The starting design is a 63-residue minibinder, modelled with its first helix lying across a Leptospira integrase/recombinase and its second helix adding contacts alongside. The target sequence may be a single domain of that protein.

Target: MNLRKTNPENEEYKNILTDLEIRSLINASRDKPDHFVRIRFLIMFGLKPEELISIRCGDVDLENQLLMVRGDRGRKDRHLKISPFLLGDFYGTVRHKNPEEYLFPGRNGKLHPKTIQKFFEKLEHKTGIQVSCSKIRETIAVRLSSRGFSIQFIADFLGLKTRRAVYQLIGKKSKSKAVKKFSLDEILDIET

Starting design: MNKWDVKRILNMEFVLMKKKLPEEKKKKLQKLHDEYDKLIDEYPDDAEKLLEEFRKKAEEIAQ

Computed backbone of the complex, before any changes:
Amino acid sequence: MNLRKTNPENEEYKNILTDLEIRSLINASRDKPDHFVRIRFLIMFGLKPEELISIRCGDVDLENQLLMVRGDRGRKDRHLKISPFLLGDFYGTVRHKNPEEYLFPGRNGKLHPKTIQKFFEKLEHKTGIQVSCSKIRETIAVRLSSRGFSIQFIADFLGLKTRRAVYQLIGKKSKSKAVKKFSLDEILDIET
Amino acid sequence: MNKWDVKRILNMEFVLMKKKLPEEKKKKLQKLHDEYDKLIDEYPDDAEKLLEEFRKKAEEIAQ
């Protein structure tokens, strides 16, 4: 399979996910509640698979609407704002669980990272849209950069240690005119 | 809306409303939420009607 490359016709952006593709991915998950929550979390927070599977119910602070995503190997923990739309999903998940339980458990505690890979493979099969955590994170980085957010903000949001890591996600050669601001809630198209 | 959409909305409205209430009303709202969450599971075809009933009763608690 030929991986998508930046080419002249896409010089403003990497080949990122479009709003229509994001909507299709979410809609393809709609009839399975766990999958519907999972894809929206991955899209909304730009999580790596290991971050998603490691979230514990105690990392959710519904009173302050904050999700703590733990850093690994010396990376900083980060706190991400929970959209009002996702509050229902967070509450429904955590209300009967102890703080140390995983938010997205597997059969023997922690969900296996390959489950996330297979999930994306199924979404691609259903929709024809190539998707991965890396593709989602590239999309977020490019969109935030296009909206004028700083390299440091993007690094903090995605849990990246260096500014160079942000440039690698954006592609550096992608230059864009400022676009209208958007909130990450709009990626999910679920606030209405 | 299907049952799952309604339960997400029920939960969202509950969380947001609870934050605004004094402690004794929070307990009343919690009981109401748990009742309607169960009713929606039992009567999924009536989920939207049940959500509207929850809204009316929740507003009465908040007064």

All structures and outcomes here come from computation, and none has been measured in an experiment.

On the binder's first helix, Trp4 rests on target Pro33, Asp5 pairs with target Arg30, and Arg8 meets target Phe36 and Asp89. Binder Asn11, Phe14 and Val15 gather around target Tyr91, while binder Met12, Leu16 and Lys19 reach target Pro84, Leu87 and Gln65, respectively. From the second helix, Gln30 and His33 also touch target Tyr91, and Asp34 and Asp37 form salt bridges with target Arg95.

Each variant makes one or more swaps in the incumbent, the best binder design so far, and is compared with it.

What happens with R8M+F14Y+L16K, all on the first helix?

Prediction: The variant is predicted to bind far worse. It cannot be placed reliably on the target, so only the old contacts offer clues. Methionine cannot keep Arg8's salt bridge to target Asp89, lysine brings charge toward hydrophobic target Leu87, and tyrosine adds a hydroxyl beside target Tyr91. Any of these could contribute.

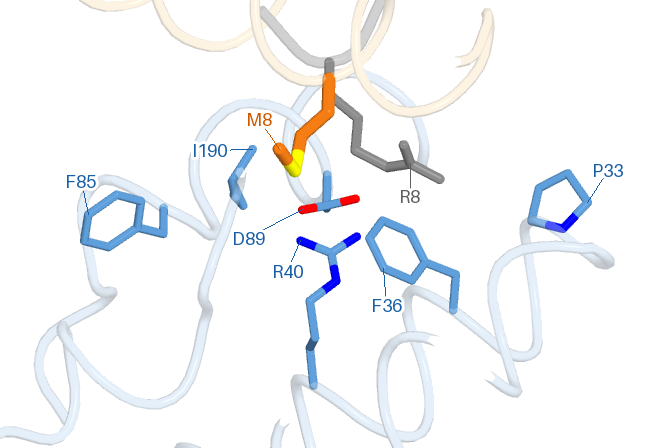
R8M near target Phe36, Arg40 and Asp89, with the old side chain in gray, the new one in orange and target residues in blue. In every panel, a dashed line is a polar contact in that particular model; the text goes by what most predictions agree on, which may be fewer bonds.

How do three tyrosines, N11Y+M12Y+K19Y, fare?

Prediction: Predicted binding is greatly reduced, and no dependable pose emerges. In the incumbent, Asn11 hydrogen-bonds to the backbone of target Gly88, Met12 lies against target Pro84, and Lys19 hydrogen-bonds to target Gln65 and the Glu63 backbone. Three bulky rings may disrupt this fit.

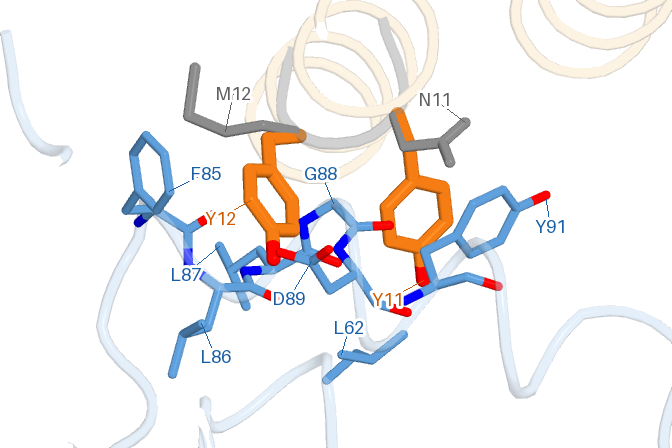
M12Y and N11Y laid onto the incumbent's pose, near target Phe85, Gly88 and Tyr91.

What about N11S+F14I+L16F?

Prediction: This variant is also predicted to bind much worse, with its placement uncertain. Serine shortens the reach toward target Gly88, isoleucine removes the ring beside target Tyr91, and phenylalanine adds bulk at target Leu87. Their effects cannot be separated.

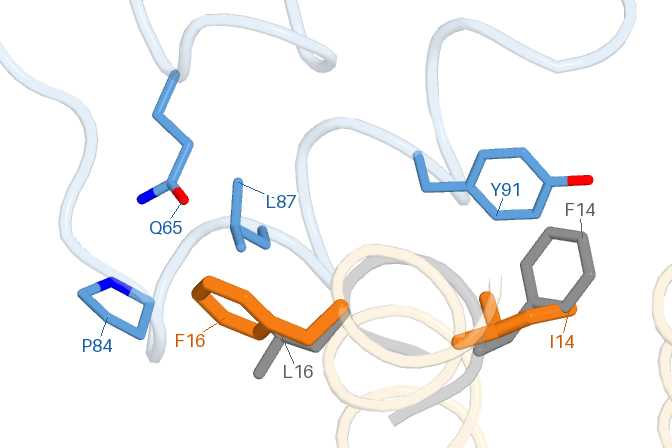
L16F and F14I overlaid on the incumbent's pose, with target Gln65, Pro84, Leu87 and Tyr91.

What does N11Y do alone?

Prediction: Predicted binding is reduced. Binder Tyr11 still touches target Gly88 and Tyr91, adds Gly92 and Arg95, and hydrogen-bonds to that arginine. However, asparagine's bond to the Gly88 backbone is lost, and in this setting the wider contact apparently does not compensate.

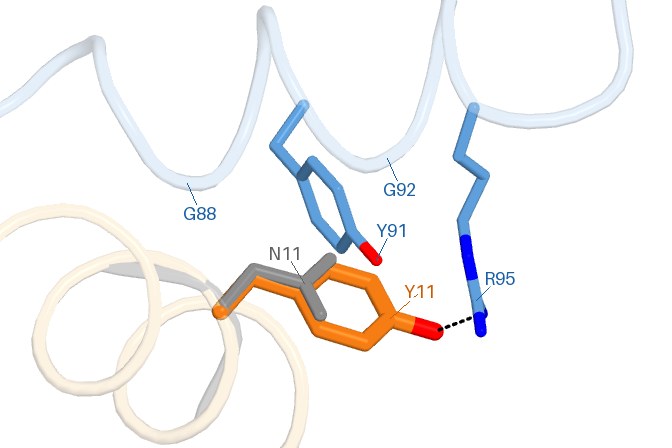
N11Y among target Gly88, Tyr91, Gly92 and Arg95.

And F14V alone?

Prediction: Binding is predicted to be far worse, with no reliable pose. Binder Phe14 lies against target Tyr91 in the incumbent. Valine is hydrophobic too, but it is shorter and less suited to helices, so the ring's reach, its support of the fold, or both probably matter.

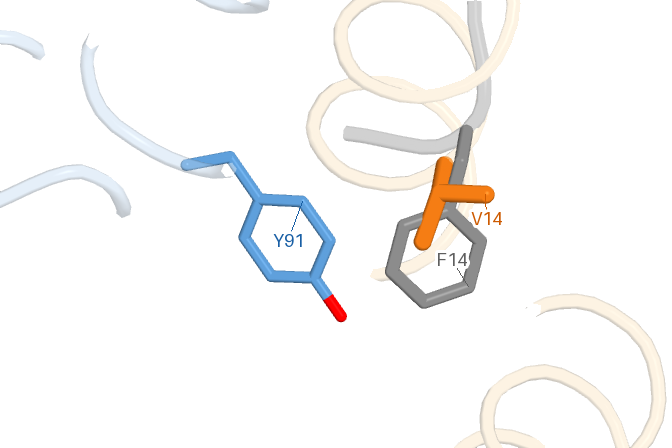
F14V beside target Tyr91.

What comes of W4Y+N11S+H33E, spanning both helices?

Prediction: Predicted binding falls sharply, and the binder's position is unresolved. The swaps shrink the ring on target Pro33, shorten the side chain bonded to target Gly88, and replace a ring against target Tyr91 with an acid. Each is a plausible cost.

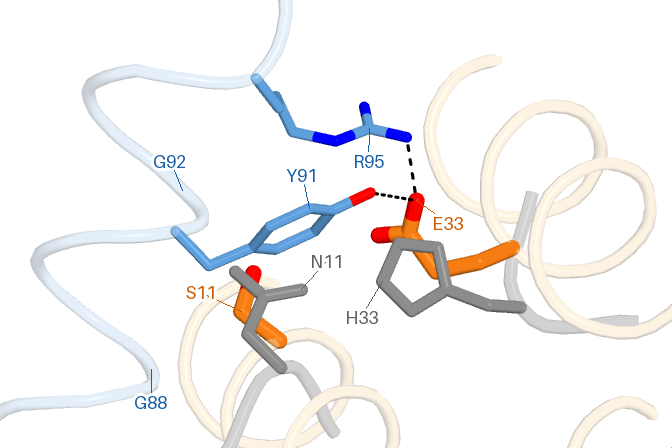
N11S and H33E with target Gly88, Tyr91, Gly92 and Arg95.

How does M12R affect the interface?

Prediction: The variant is predicted to bind better and becomes the incumbent. Binder Arg12 keeps methionine's contact with target Pro84 and adds a salt bridge to target Glu191. Binder Arg8 and Ile9 also gain contacts with target Ile190 and Glu191, respectively. Arginine probably suits this spot because its long stem packs while its charged tip reaches an acid.

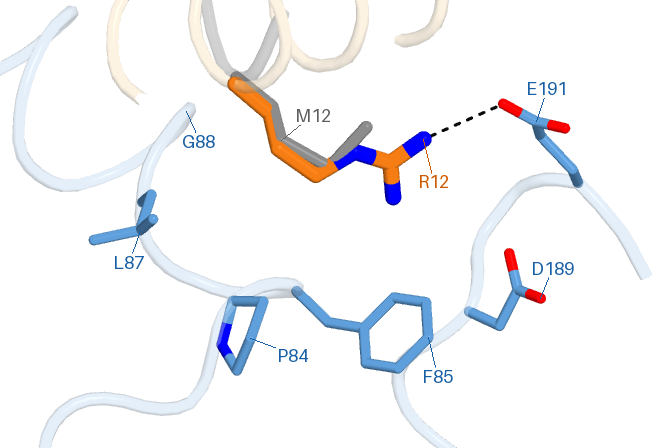
M12R near target Pro84, Asp189 and Glu191.

With Arg12 in place, what does N11Y+E13I+H33V do?

Prediction: Predicted binding is improved, and all three swaps are carried forward. Binder Tyr11 spreads over target Gly88, Tyr91, Gly92 and Arg95, while Val33 only grazes the Tyr91 ring that His33 lay against. Binder position 13 has no lasting target contact before or after. Elsewhere, Val15 gains target Leu87, Arg8 no longer sits close to the like charge of target Arg40, and Arg12 loses its packing against target Pro84.

Since N11Y alone is unfavorable in the starting design, context seems to matter. The smaller Val33 might make room for the tyrosine, but no variant isolates that effect.

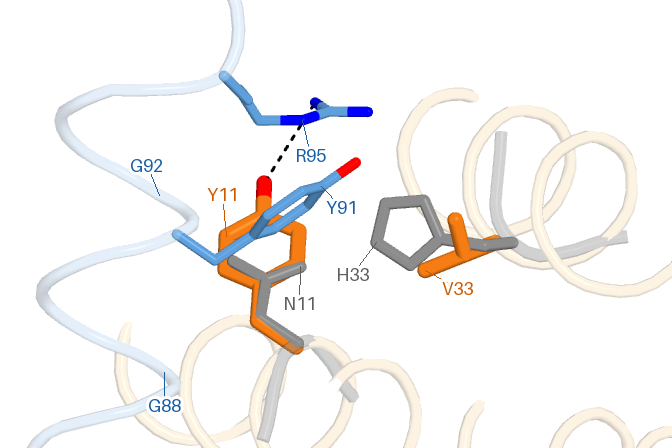
N11Y and H33V around target Gly88, Tyr91, Gly92 and Arg95.

What if Y11N restores the asparagine?

Prediction: The reversal is predicted to bind far worse. Binder Asn11 touches target Gly88 and Tyr91 but loses Gly92 and Arg95, and its original backbone hydrogen bond does not return. Binder Ile9 gains target Ile190, evidently too little to compensate. In this background, the broad ring appears important.

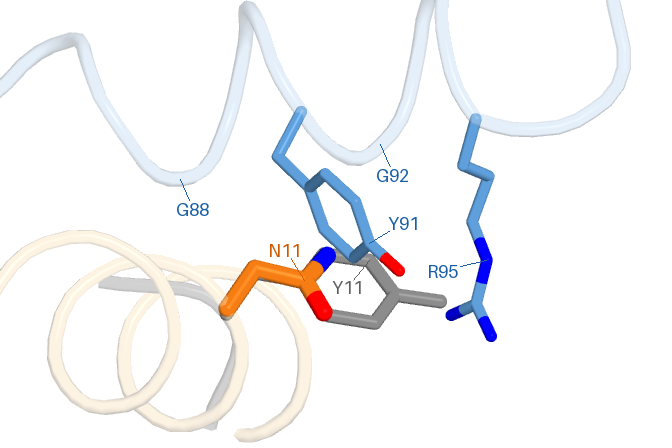
Y11N facing target Gly88, Tyr91, Gly92 and Arg95.

What is the effect of D34S on the second helix?

Prediction: Predicted binding is reduced. Serine gives up Asp34's salt bridge with target Arg95 and finds no stable partner, while binder Lys7 now sits near that same positive charge. An acid here probably helps to balance the arginine.

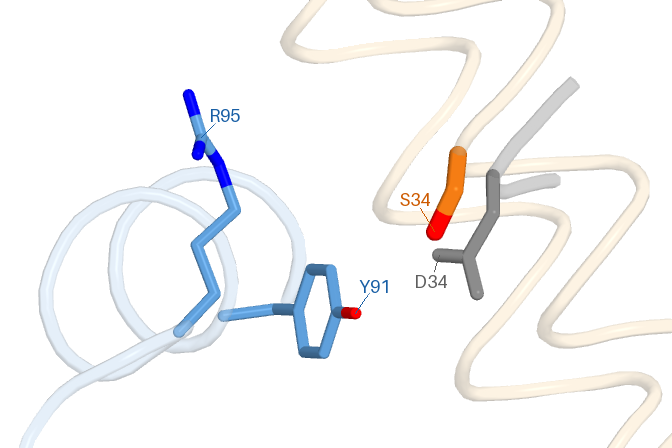
D34S near target Tyr91 and Arg95.

How does D5E+K18M+E42K compare?

Prediction: It is predicted to bind much worse. Binder Glu5 keeps the salt bridge to target Arg30, and binder positions 18 and 42 make no regular target contact in either form. Binder Arg8 again approaches positive target Arg40, but the contacts do not explain so large a loss.

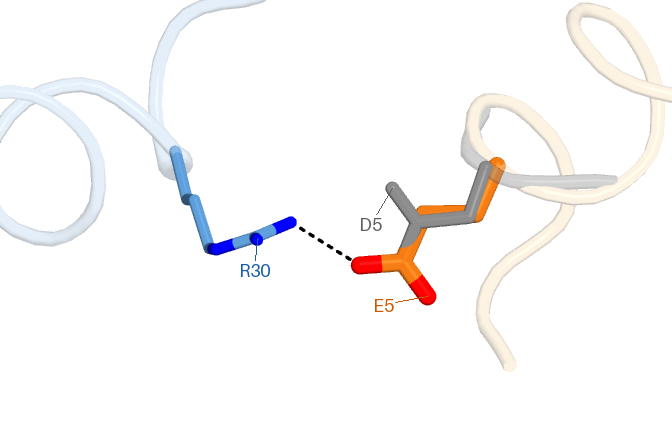
D5E beside target Arg30.

Does lengthening an acid with D37E matter?

Prediction: Predicted binding is essentially unchanged, so the incumbent keeps Asp37. Either acid pairs with target Arg95, suggesting some tolerance for length. New contacts from binder Arg8, Ile9 and Arg55 to target Pro33, Ile190 and Glu191, respectively, bring no clear benefit.

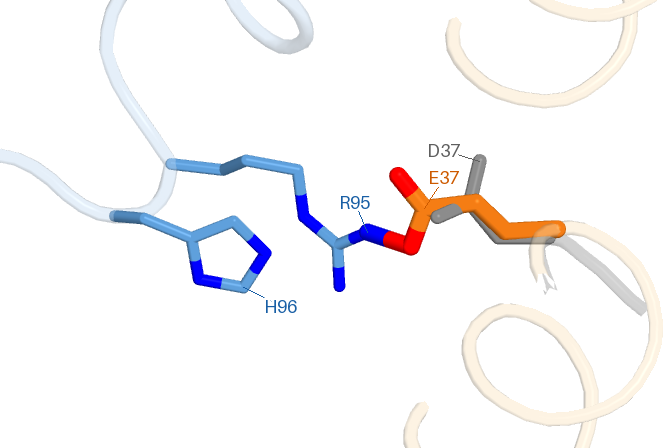
D37E with target Arg95 and His96.

What follows from Y11I+F14N+V15G?

Prediction: A large drop in binding is predicted, and no trustworthy pose is found. All three binder positions lie against target Tyr91 in the incumbent, with Val15 also touching target Leu87. Removing two rings and the valine side chain probably dismantles this packing, and glycine may loosen the helix.

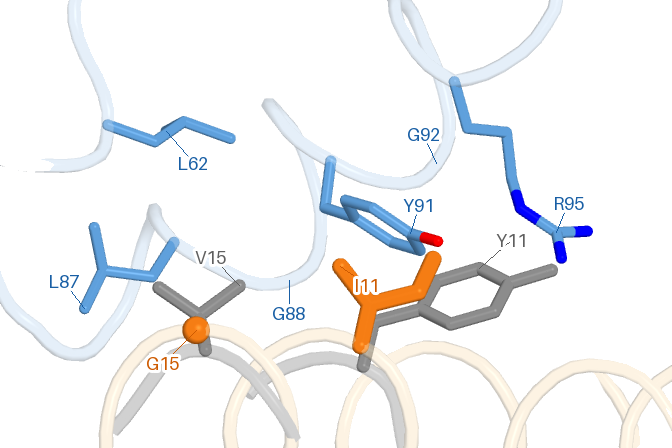
Y11I and V15G laid onto the incumbent's pose, near target Leu62, Leu87, Tyr91 and Arg95.

What does R8N do by itself?

Prediction: Predicted binding is greatly reduced. Binder Arg8 lies against target Phe36 and Asp89, whereas asparagine offers just a hydrogen bond to Asp89. The swap removes a positive charge near target Arg30, but losing the long side chain and its attraction to Asp89 seems to matter more.

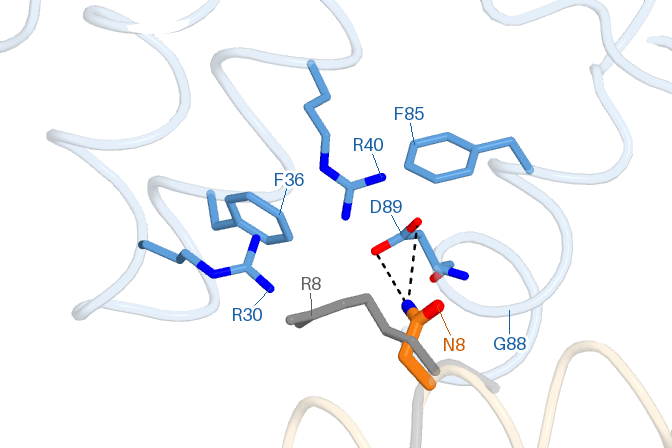
R8N among target Arg30, Phe36, Arg40 and Asp89.

How does Q30H+D34E+Y43N fare?

Prediction: This variant is predicted to bind better and takes over as incumbent. Binder Glu34 keeps the salt bridge to target Arg95 and adds a hydrogen bond to target His96. Binder His30 only brushes target Tyr91, losing glutamine's hydrogen bond, and loop position 43 still has no persistent target contact. Glutamate's extra reach is a plausible cause, though the swaps are not tested separately.

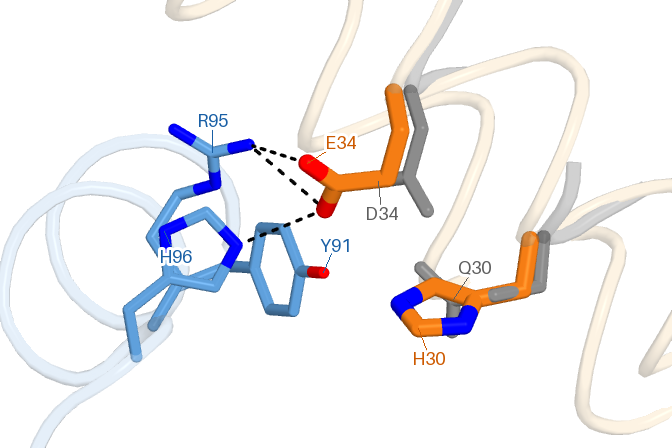
D34E and Q30H near target Tyr91, Arg95 and His96.

What happens when Y11F removes a hydroxyl?

Prediction: Predicted binding stays about the same, and Tyr11 is retained. Phenylalanine covers the same target residues without the hydrogen bond to Arg95. Binder Glu34 loses its salt bridge to that arginine and binder Lys7 approaches it, while His30 gains a hydrogen bond to target Tyr91. The ring seems to count for more than its hydroxyl.

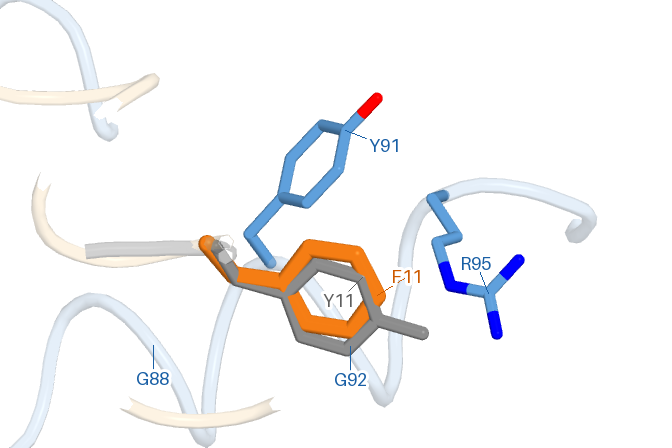
Y11F against target Gly88, Tyr91, Gly92 and Arg95.

What about R8K+R12G+D37H?

Prediction: Binding is predicted to be far worse, and the variant cannot be positioned with confidence. Lysine may not reproduce Arg8's fit with target Phe36 and Asp89, and histidine removes an acid paired with target Arg95. Binder Arg12 only skims target Pro84, Phe85 and Gly88 in the incumbent, but glycine there could destabilize the helix.

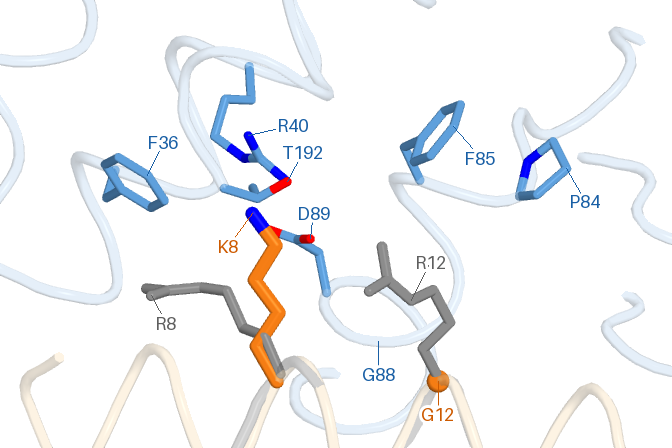
R8K and R12G overlaid on the incumbent's pose, near target Phe36, Pro84 and Asp89.

The best design overall carries N11Y+M12R+E13I+Q30H+H33V+D34E+Y43N. It is predicted to bind far better than the start, with a confidently modelled interface.

Final design: MNKWDVKRILYRIFVLMKKKLPEEKKKKLHKLVEEYDKLIDENPDDAEKLLEEFRKKAEEIAQ

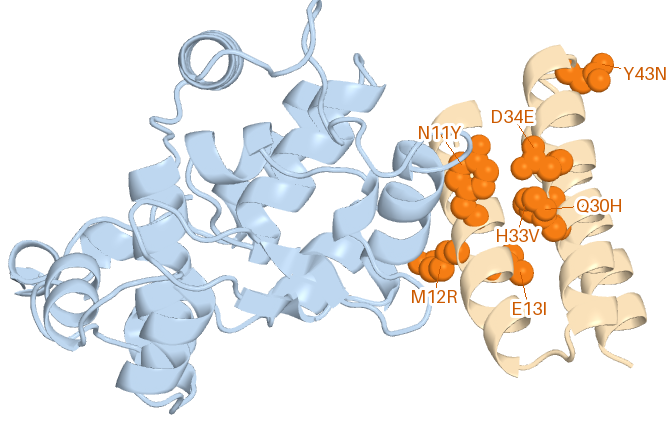
The whole final complex, with the target in pale blue, the binder in pale orange and side chains that differ from the start as orange spheres.

What does this target want from a binder?

The predictions favor an aromatic and hydrophobic cluster around target Tyr91. It comprises binder Phe14 and Val15, plus tyrosine or phenylalanine at position 11, with Leu16 alongside on target Leu87. The ring at 11 is favored in a background containing Arg12, Ile13 and Val33, whereas tyrosine alone there sets the starting design back.

Around that cluster, the predictions favor complementary charges: a long, positive Arg8 against target Phe36 and Asp89, and acids at binder positions 34 and 37 facing target Arg95, with Glu34 also reaching target His96. Arginine at binder position 12 helps when introduced, although its salt bridge does not persist in the final design. Binder Trp4, Asp5, Val15, Leu16 and Lys19 remain in contact, but none is tested alone.

The predictions disfavor shortening binder Arg8, trading the rings at 11 or 14 for small side chains, and removing the acid at 34. Glycine in the first helix also looks risky, though it appears only together with other swaps.